# Editing a minibinder against a Rhodovulum PAS domain-containing protein

Target sequence: MADIEKSPRAAVISIAGYRKSGELAALDEVEAYWSSLRETNGSLPTRAQLEPRGFARALSNCFVAEAIAPHHLRLRLAGQHLHELMGMEMRGMPLSALVLPESRPQLQKTIGELLSDMDAPVRLRLISPRSYGRQALFAGMLLLPLAPEAGSPQRVLGAIATVGTVGWTPRRFQILGVGEEQVRPERQERPALRVIEGGVVENA

Starting binder, 81 residues: DDPLEGLTLEEQFARVYGDDDKGLNEPIEDEAGVDRAIRKLVRNARRRHPDDPGRAERAKAFIEESFAEIKEVYRERARRQ

Modelled complex:
């Protein structure tokens, strides 16, 4: 049994290192495959053009979503990792089920922009906060537009990958930001958060 | 032996991850469609955990909460049309 109770420095050592060597690399694999199809086509790939063997190592991280409203996506297909994160079958659920209520406006805005333009990849940086009996869980989410098919709603190929241990479920996420930039845990977070939880001051 | 050979993306996902209720892919185009989707998801949650009704009720609450804003979108759209 490995003892994982480490100092906050050990906990900080590597969202970036995990991207280089671990689970977040799955997002890069999916995006690279999608980008190569787009380059070859000269246009967005259709869902029918996706061959899962082209991103097979990331397949458990992937999902296919469809638009059900201008700012909402619904999971049509969902890889095993999504079910593990939520502790339930996620096919048919809205994508917003994965985020905490305070992040839903930002998710809806991001989805609205994606569906109105359907051009560029979207990356979200996510965190599921620490709570009793489980550590904070960092995640990256990727949303890739797909070319429309006649008679079908707009569709998105997505992927989610996490760094850390899932623990007890569901793991619902706050959105830290849009884009690939990594967010470090706050250096002052240890003492201030214990004292200031529900508090008045966010400054050092 | 390649169980994924010749399958479409949807078929490969279904093969790898299972497909317990093909009706989950029914489109949602109005508030009634949302209500139907909720009912199917709740039914499936109850079937997966028949010996744990508390888990099924928590899933029901979560499903209903997750769709609440989407129901409001469709309700407002219908009002504006």
């Amino acid at each position: 049994m490995a003892d994982i109770e480490k100092s906050p420095r050990a906990a900080v050592i590597s969202i970036a290192g995990y991207r280089k060597s671990g689970e977040l690399a799955a997002l890069d694999e999916v995006e690279a495959y999608w980008s190569s199809l787009r380059e070859t086509n000269g246009s967005l790939p259709t869902r029918a053009q996706l061959e899962p063997r082209g991103f097979a190592r990331a397949l458990s991280n992937c999902f296919v979503a469809e638009a059900i409203a201008p700012h909402h996506l619904r999971l049509r297909l969902a890889g095993q990792h999504l079910h593990e994160l939520m502790g339930m079958e996620m096919r048919g659920m809205p994508l917003s089920a994965l985020v905490l209520p305070e992040s839903r406006p930002q998710l809806q805005k991001t989805i609205g922009e994606l569906l109105s333009d359907m051009d560029a990849p979207v990356r979200l940086r996510l965190i599921s906060p620490r709570s009793y009996g489980r550590q904070a869980l960092f995640a990256g989410m990727l949303l890739l537009p797909l070319a429309p098919e006649a008679g079908s709603p707009q569709r998105v190929l997505g992927a989610i990958a996490t760094v850390g241990t899932v623990g007890w479920t569901p793991r619902r996420f706050q959105i830290l930001g849009v884009g690939e930039e990594q967010v470090r845990p706050e250096r002052q977070e240890r003492p201030a958060l214990r004292v200031i939880e529900g508090g008045v001051v966010e400054n050092a | 032996d390649d169980p994924l050979e010749g399958l479409t993306l949807e078929e490969q996902f279904a093969r790898v991850y299972g497909d317990d209720d093909k009706g989950l892919n029914e489109p949602i185009e109005d508030e009634a469609g949302v209500d139907r989707a909720i009912r199917k998801l709740v039914r499936n949650a109850r079937r997966r955990h028949p010996d744990d009704p508390g888990r099924a009720e928590r899933a029901k609450a979560f499903i209903e909460e997750s769709f609440a804003e989407i129901k409001e979108v469709y309700r407002e759209r219908a009002r504006r049309q």

The site on this PAS domain-containing protein mixes nonpolar residues, including L59, I68, L77, M88, M93 and P94, with arginines such as R74, R76, R91 and R172. The binder meets it through three helices and the loop following helix 1.

Every structure and outcome here is a model's prediction, untested by experiment. Each mutant is made from and compared with the incumbent, the best design so far, initially the starting binder.

## F62D/I63F

Which is predicted to bind more tightly, F62D/I63F or the incumbent?

Prediction: The incumbent.

In binder helix 3, F62 lies against target M86, M88, M93, A97 and R172. Aspartate offers only a salt bridge to R172, while binder E65 loses its own. F63 retains isoleucine's contacts with target M88 and M93. Lost nonpolar packing at 62 is the likely cost, though neither edit is isolated.

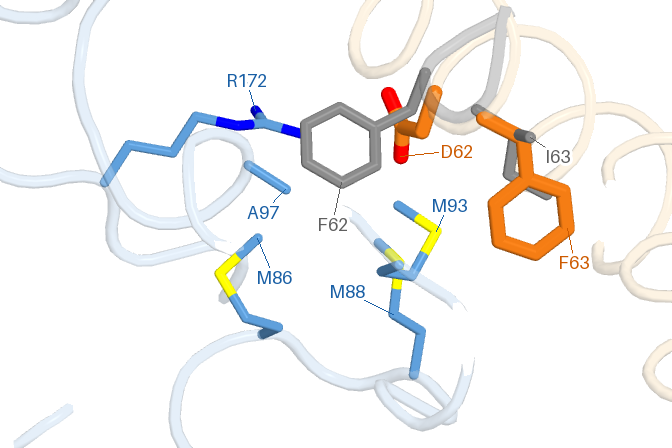
F62D/I63F beside target M86, M88, M93, A97 and R172, with old side chains gray, new ones orange and target residues blue. Throughout, dashed lines are the polar contacts of just the one model drawn; the description keeps to bonds found in a majority of the models.

## G18P

What should G18P do to target engagement?

Prediction: Probably nothing.

Neither glycine nor the more rigid proline holds a target contact from this loop position. Binder R48 loses its salt bridge to target E89 without evident cost.

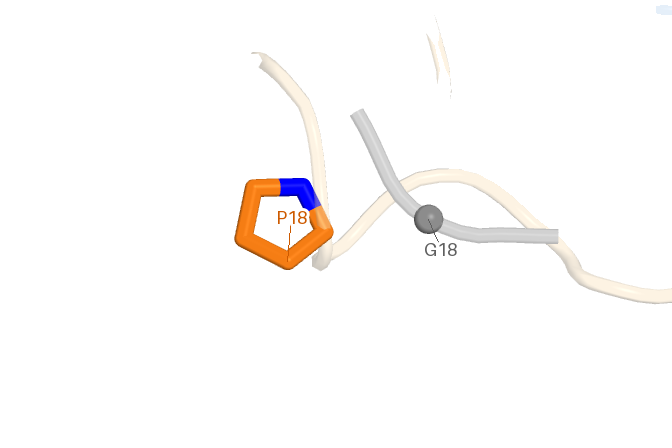
G18P, with no target residue near enough to draw.

## I28N

Is I28N expected to compromise binding?

Prediction: Yes, it weakens it.

Binder loop residue I28 rests on target I68 and R74, whereas asparagine only grazes R74. The pose shifts, and binder L24 and E26 lose backbone hydrogen bonds to R74. A small polar amide may supply too little nonpolar surface to settle the loop.

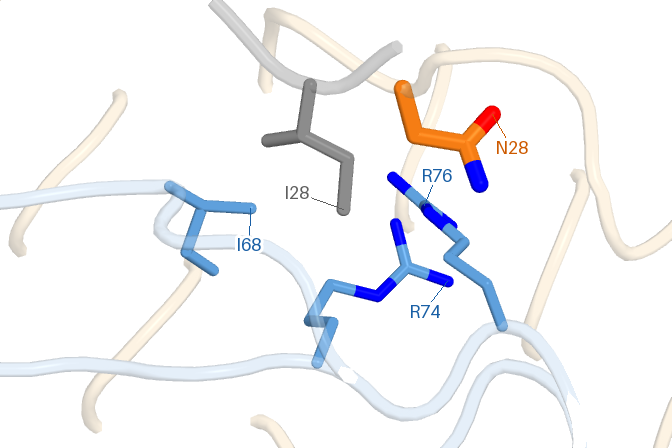
I28N with target I68, R74 and R76.

## Y17S

What is the expected affinity change for Y17S?

Prediction: None to speak of.

In binder helix 1, Y17 touches target G79, and serine makes no lasting contact. The ring apparently contributes little in this design.

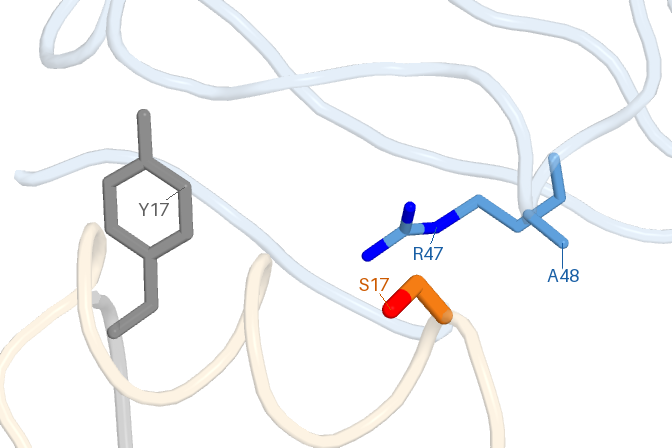
Y17S with target R47 and A48, the old binder overlaid on the new pose.

## R48Y/R55E

Is R48Y/R55E predicted to enhance affinity, reduce it or be neutral?

Prediction: Neutral.

R48, in binder helix 2, pairs with target E89 but sits near the like-charged R91; tyrosine merely brushes target G87. In helix 3, R55E removes a hydrogen bond to the G87 backbone. Lost attraction and relieved repulsion may roughly cancel.

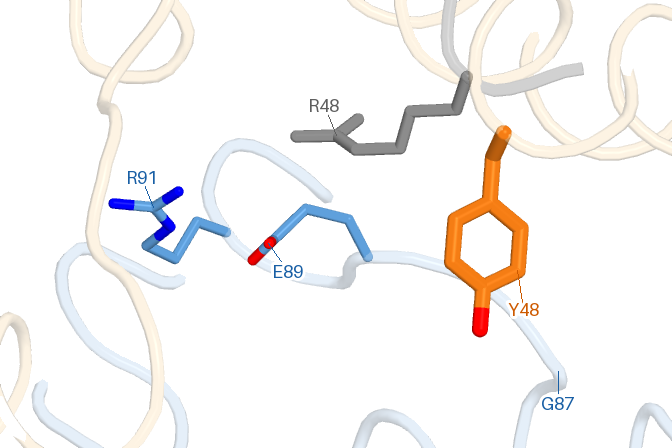
R48Y with target G87, E89 and R91.

## E10Y/I28T

Does E10Y/I28T or the incumbent bind more tightly in the model?

Prediction: Neither; they look equivalent.

Binder E10, in helix 1, forms salt bridges with target R47 and R76. Tyrosine instead packs against target P52, R53 and L59 and hydrogen-bonds to R53. T28 scarcely reaches target I68 and R74, and the pose moves. Gains at one position could mask losses at the other.

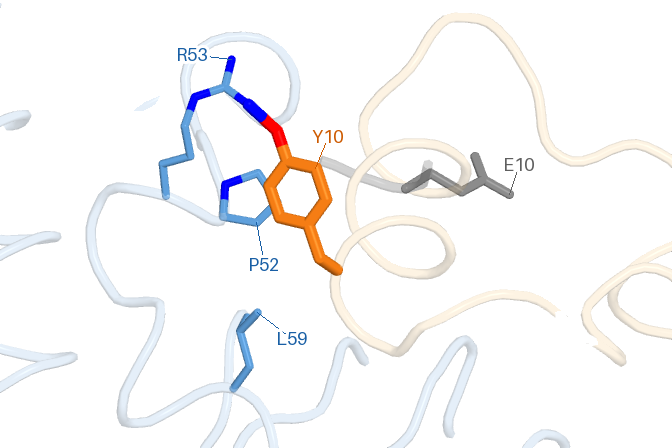
E10Y with target P52, R53 and L59, the old binder overlaid on the new pose.

## E10A/D19F

Predict the consequence of E10A/D19F for target engagement.

Prediction: Probably no change.

Alanine gives up binder E10's salt bridges. In the loop, phenylalanine trades D19's bridge to target R91 for a glancing contact with target L77. These charge pairs seem dispensable, perhaps because water competes for them.

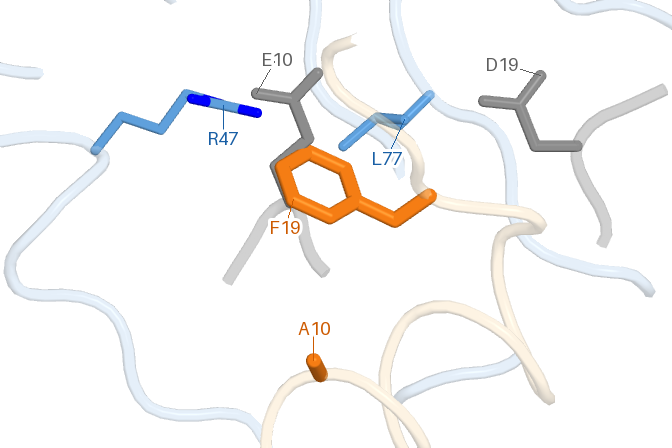
E10A/D19F with target R47 and L77, the old binder overlaid on the new pose.

## E5S/F67K

Does E5S/F67K compromise predicted binding?

Prediction: Yes, severely.

Binder loop position 5 hardly touches target R53 with either side chain. In helix 3, F67 packs against target M93 and P94, but lysine finds no stable partner and the pose shifts. The contacts point to F67K, though this pair alone cannot establish that.

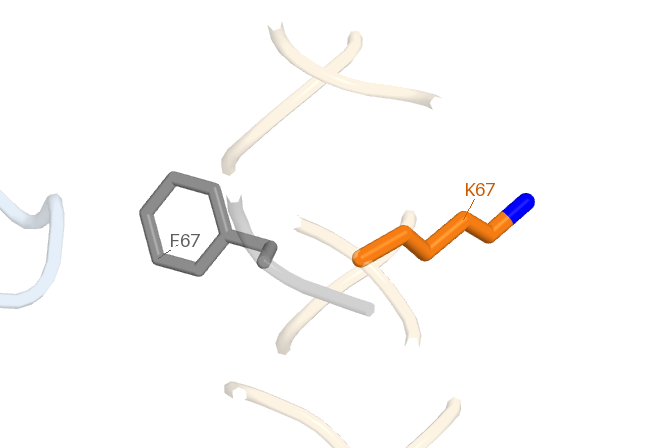
F67K without nearby target residues, the old binder overlaid on the new pose.

## F67K

How is affinity expected to change with F67K alone?

Prediction: A large decrease.

Packing against target M93 and P94 again disappears, the pose shifts, and binder E26 loses its backbone bond to target R74. This edit suffices for the loss, plausibly because a charged amine suits the nonpolar patch poorly.

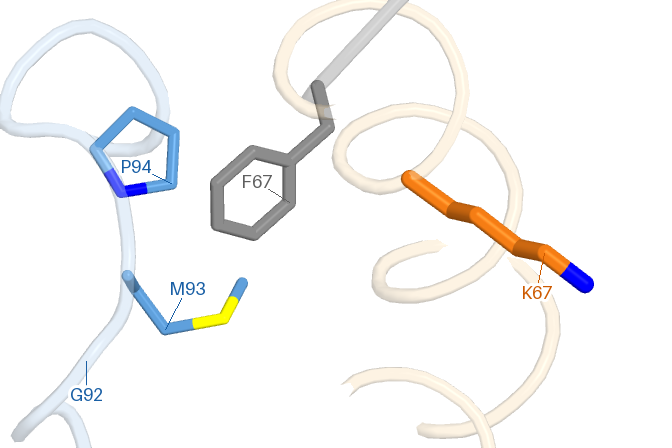
F67K with target G92, M93 and P94.

## F67S

Classify the predicted effect of F67S: enhancing, reducing or neutral?

Prediction: Strongly affinity-reducing.

Serine only skims target P94, and neighboring binder S66 loses its packing there too. Since serine is uncharged, the missing ring probably matters beyond any penalty from lysine's charge.

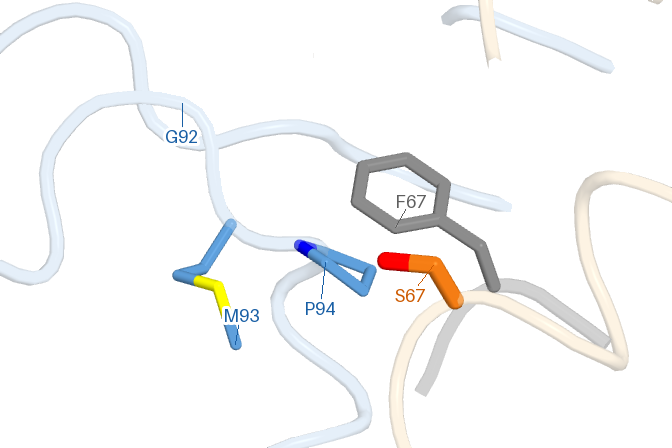
F67S with target G92, M93 and P94.

## I28Y

Compare I28Y with the incumbent: which should bind more tightly?

Prediction: They look equivalent.

Tyrosine preserves the packing against target I68 and R74 and adds a hydrogen bond to the target G92 backbone, while binder L24 loses its bond to R74. Unlike asparagine, the ring seems to replace isoleucine's nonpolar surface adequately.

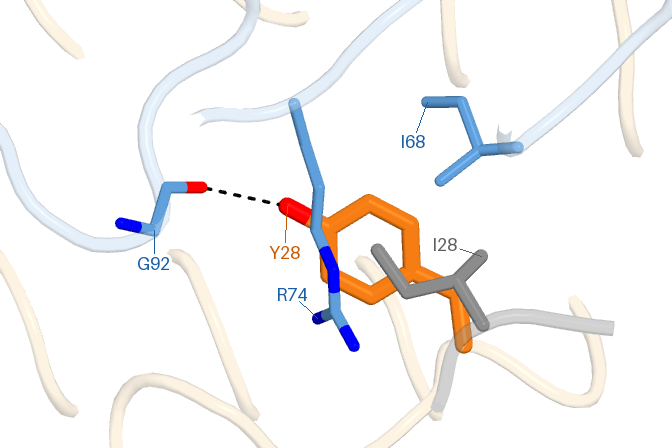
I28Y with target I68, R74 and G92.

## S66R

What is the likely consequence of S66R for engagement?

Prediction: Probably weaker engagement.

In binder helix 3, S66 sits against target P94. Arginine extends to target M93, A97 and R104 and hydrogen-bonds to S96, but brings positive charge near R104 and R172. Binder E65 also loses its bridge to R172. The electrostatic cost appears to outweigh the added packing.

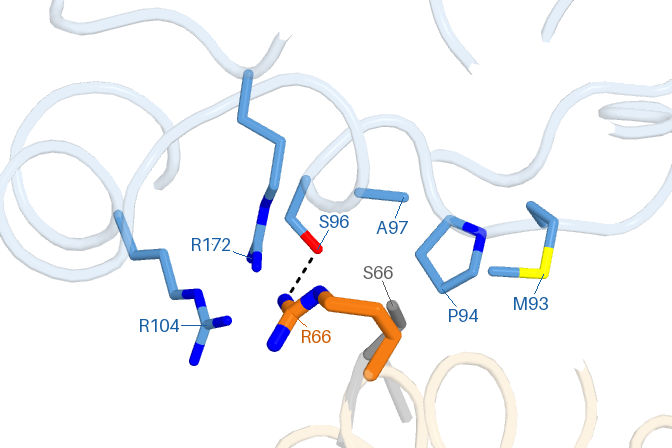
S66R with target M93, P94, S96, A97, R104 and R172.

## F67I

Would F67I be expected to compromise binding?

Prediction: Yes, greatly.

Isoleucine still contacts target M93 and P94, yet the pose shifts and binder S66 leaves P94. Hydrophobicity alone seems insufficient: a shorter, branched side chain may not fill the space as a flat ring does.

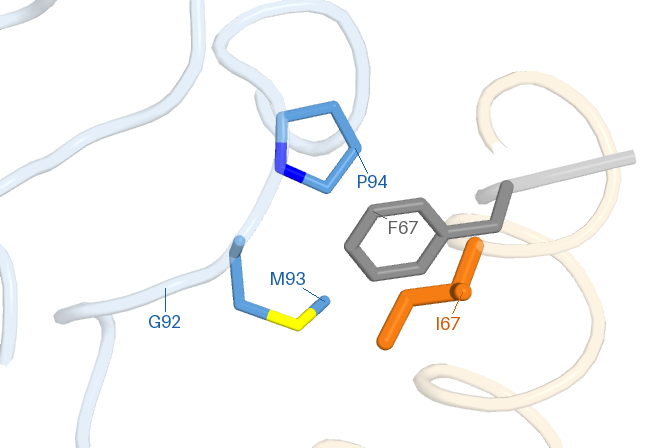
F67I with target G92, M93 and P94.

## N44R/F67W

What affinity change is expected for N44R/F67W?

Prediction: An increase, making this mutant the incumbent.

In binder helix 2, N44 has no persistent contact. Arginine packs against target E89 and hydrogen-bonds to the backbones of E89 and R91, despite R91's like charge. W67 keeps target P94 and exchanges M93 for I68 and R74, consistent with a preference for a large aromatic. Either edit, or both, could supply the gain.

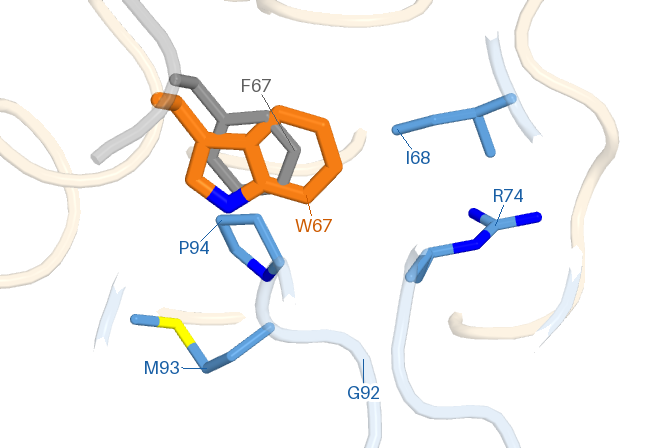
F67W with target I68, R74, G92, M93 and P94.

## L4F

Should L4F be classed as enhancing, reducing or neutral for predicted affinity?

Prediction: Affinity-enhancing, so L4F joins N44R/F67W in the incumbent.

In the binder's N-terminal loop, L4 makes no sustained contact, whereas phenylalanine packs against target P52 and R53. Proline and arginine both offer good surfaces for an aromatic ring. Helix 1 may benefit too: binder F13 gains target R47, and Y17 gains target A78 and a backbone bond to R91.

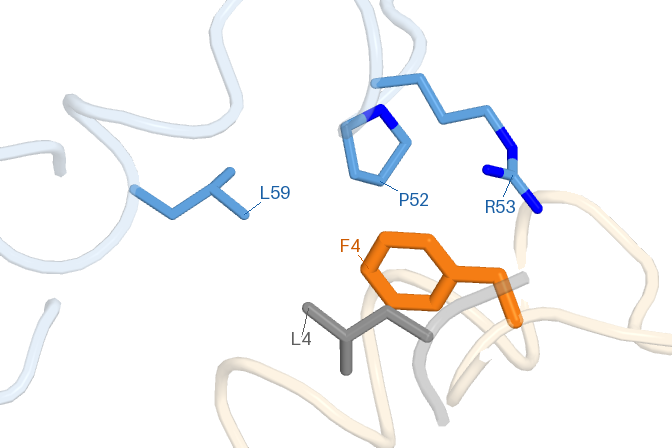
L4F with target P52, R53 and L59.

## R48E

Which has the tighter modelled binding, R48E or the incumbent?

Prediction: Neither stands out.

Binder position 48 loses its salt bridge to target E89 and now places a like charge beside it, but escapes target R91's repulsion. With both charges nearby, neither sign seems preferred.

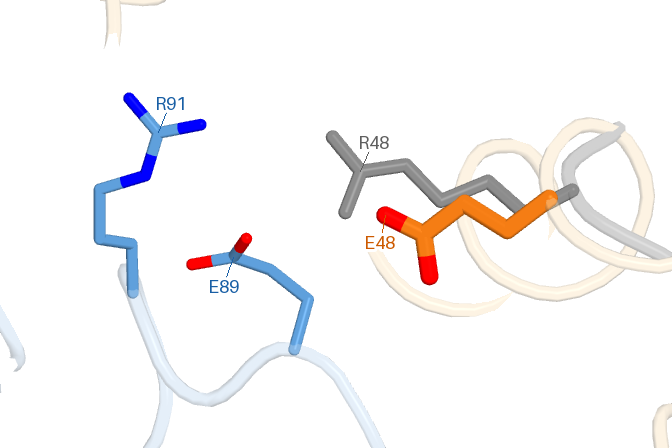
R48E with target E89 and R91.

## I70L

Predict how I70L affects target engagement.

Prediction: Probably no difference.

In binder helix 3, leucine keeps isoleucine's contacts with target I68 and H72 but drops P94, while binder W67 picks up target M93. Similar nonpolar bulk appears adequate, and I70 is retained.

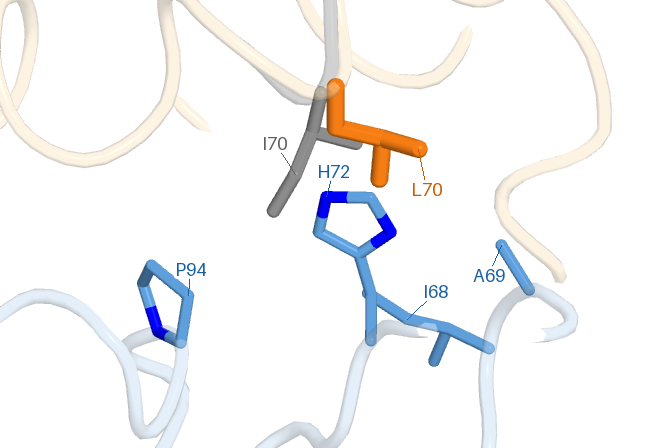
I70L with target I68, A69, H72 and P94.

## A14R/Y17L

Is binding predicted to suffer with A14R/Y17L?

Prediction: Yes, it is compromised.

Position 14 in binder helix 1 has no regular target contact either way. Y17 by now packs against target L59, L77, A78 and G79 and hydrogen-bonds to the L59 backbone. Leucine keeps only A78 and G79, and binder F4 loses target P52 and R53. Because Y17S was tolerated earlier, tyrosine may matter only in this more engaged arrangement; A14R could also contribute.

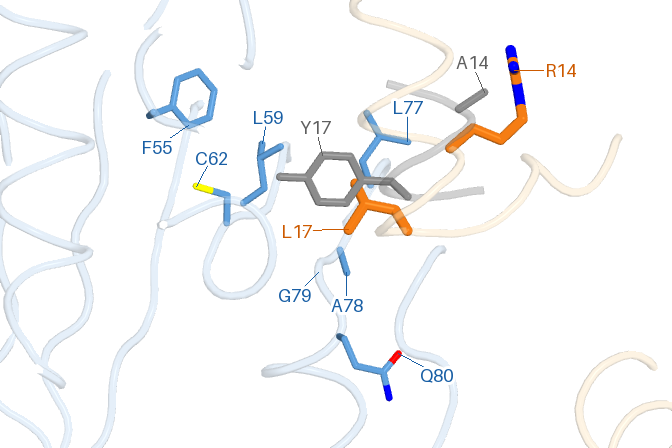
A14R/Y17L with target F55, L59, C62, L77, A78, G79 and Q80.

## The resulting design

The best design carries L4F/N44R/F67W and is predicted to bind far better than the start, with a confidently modelled interface.

Final sequence: DDPFEGLTLEEQFARVYGDDDKGLNEPIEDEAGVDRAIRKLVRRARRRHPDDPGRAERAKAFIEESWAEIKEVYRERARRQ

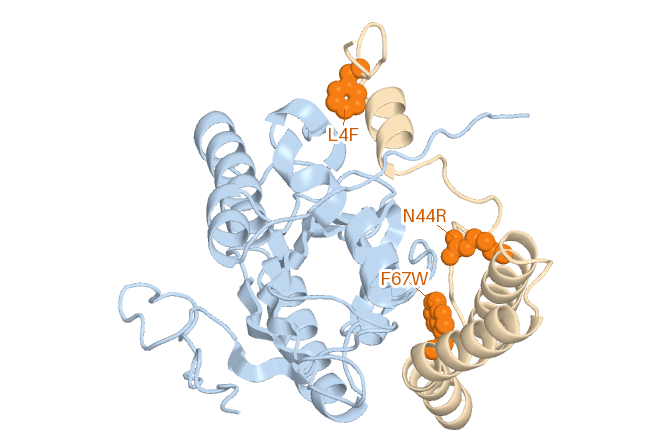
The final complex, target pale blue and binder pale orange, with side chains that differ from the start as orange spheres.

## What this target wants

The predictions favor a large aromatic at binder position 67, beside target P94: phenylalanine, or tryptophan as tried alongside R44, which reaches the target backbone at E89 and R91. They also favor phenylalanine at 4, against target P52 and R53, and probably keeping F62 on the methionine patch and Y17 once F4 is present.

Binder position 28 accommodates isoleucine or tyrosine against target R74, and 70 takes isoleucine or leucine. The charges at binder 10, 19, 48 and 55 appear negotiable.

The models disfavor lysine, serine or isoleucine at binder 67, asparagine at 28, and arginine at 66, where target R104 and R172 already concentrate positive charge.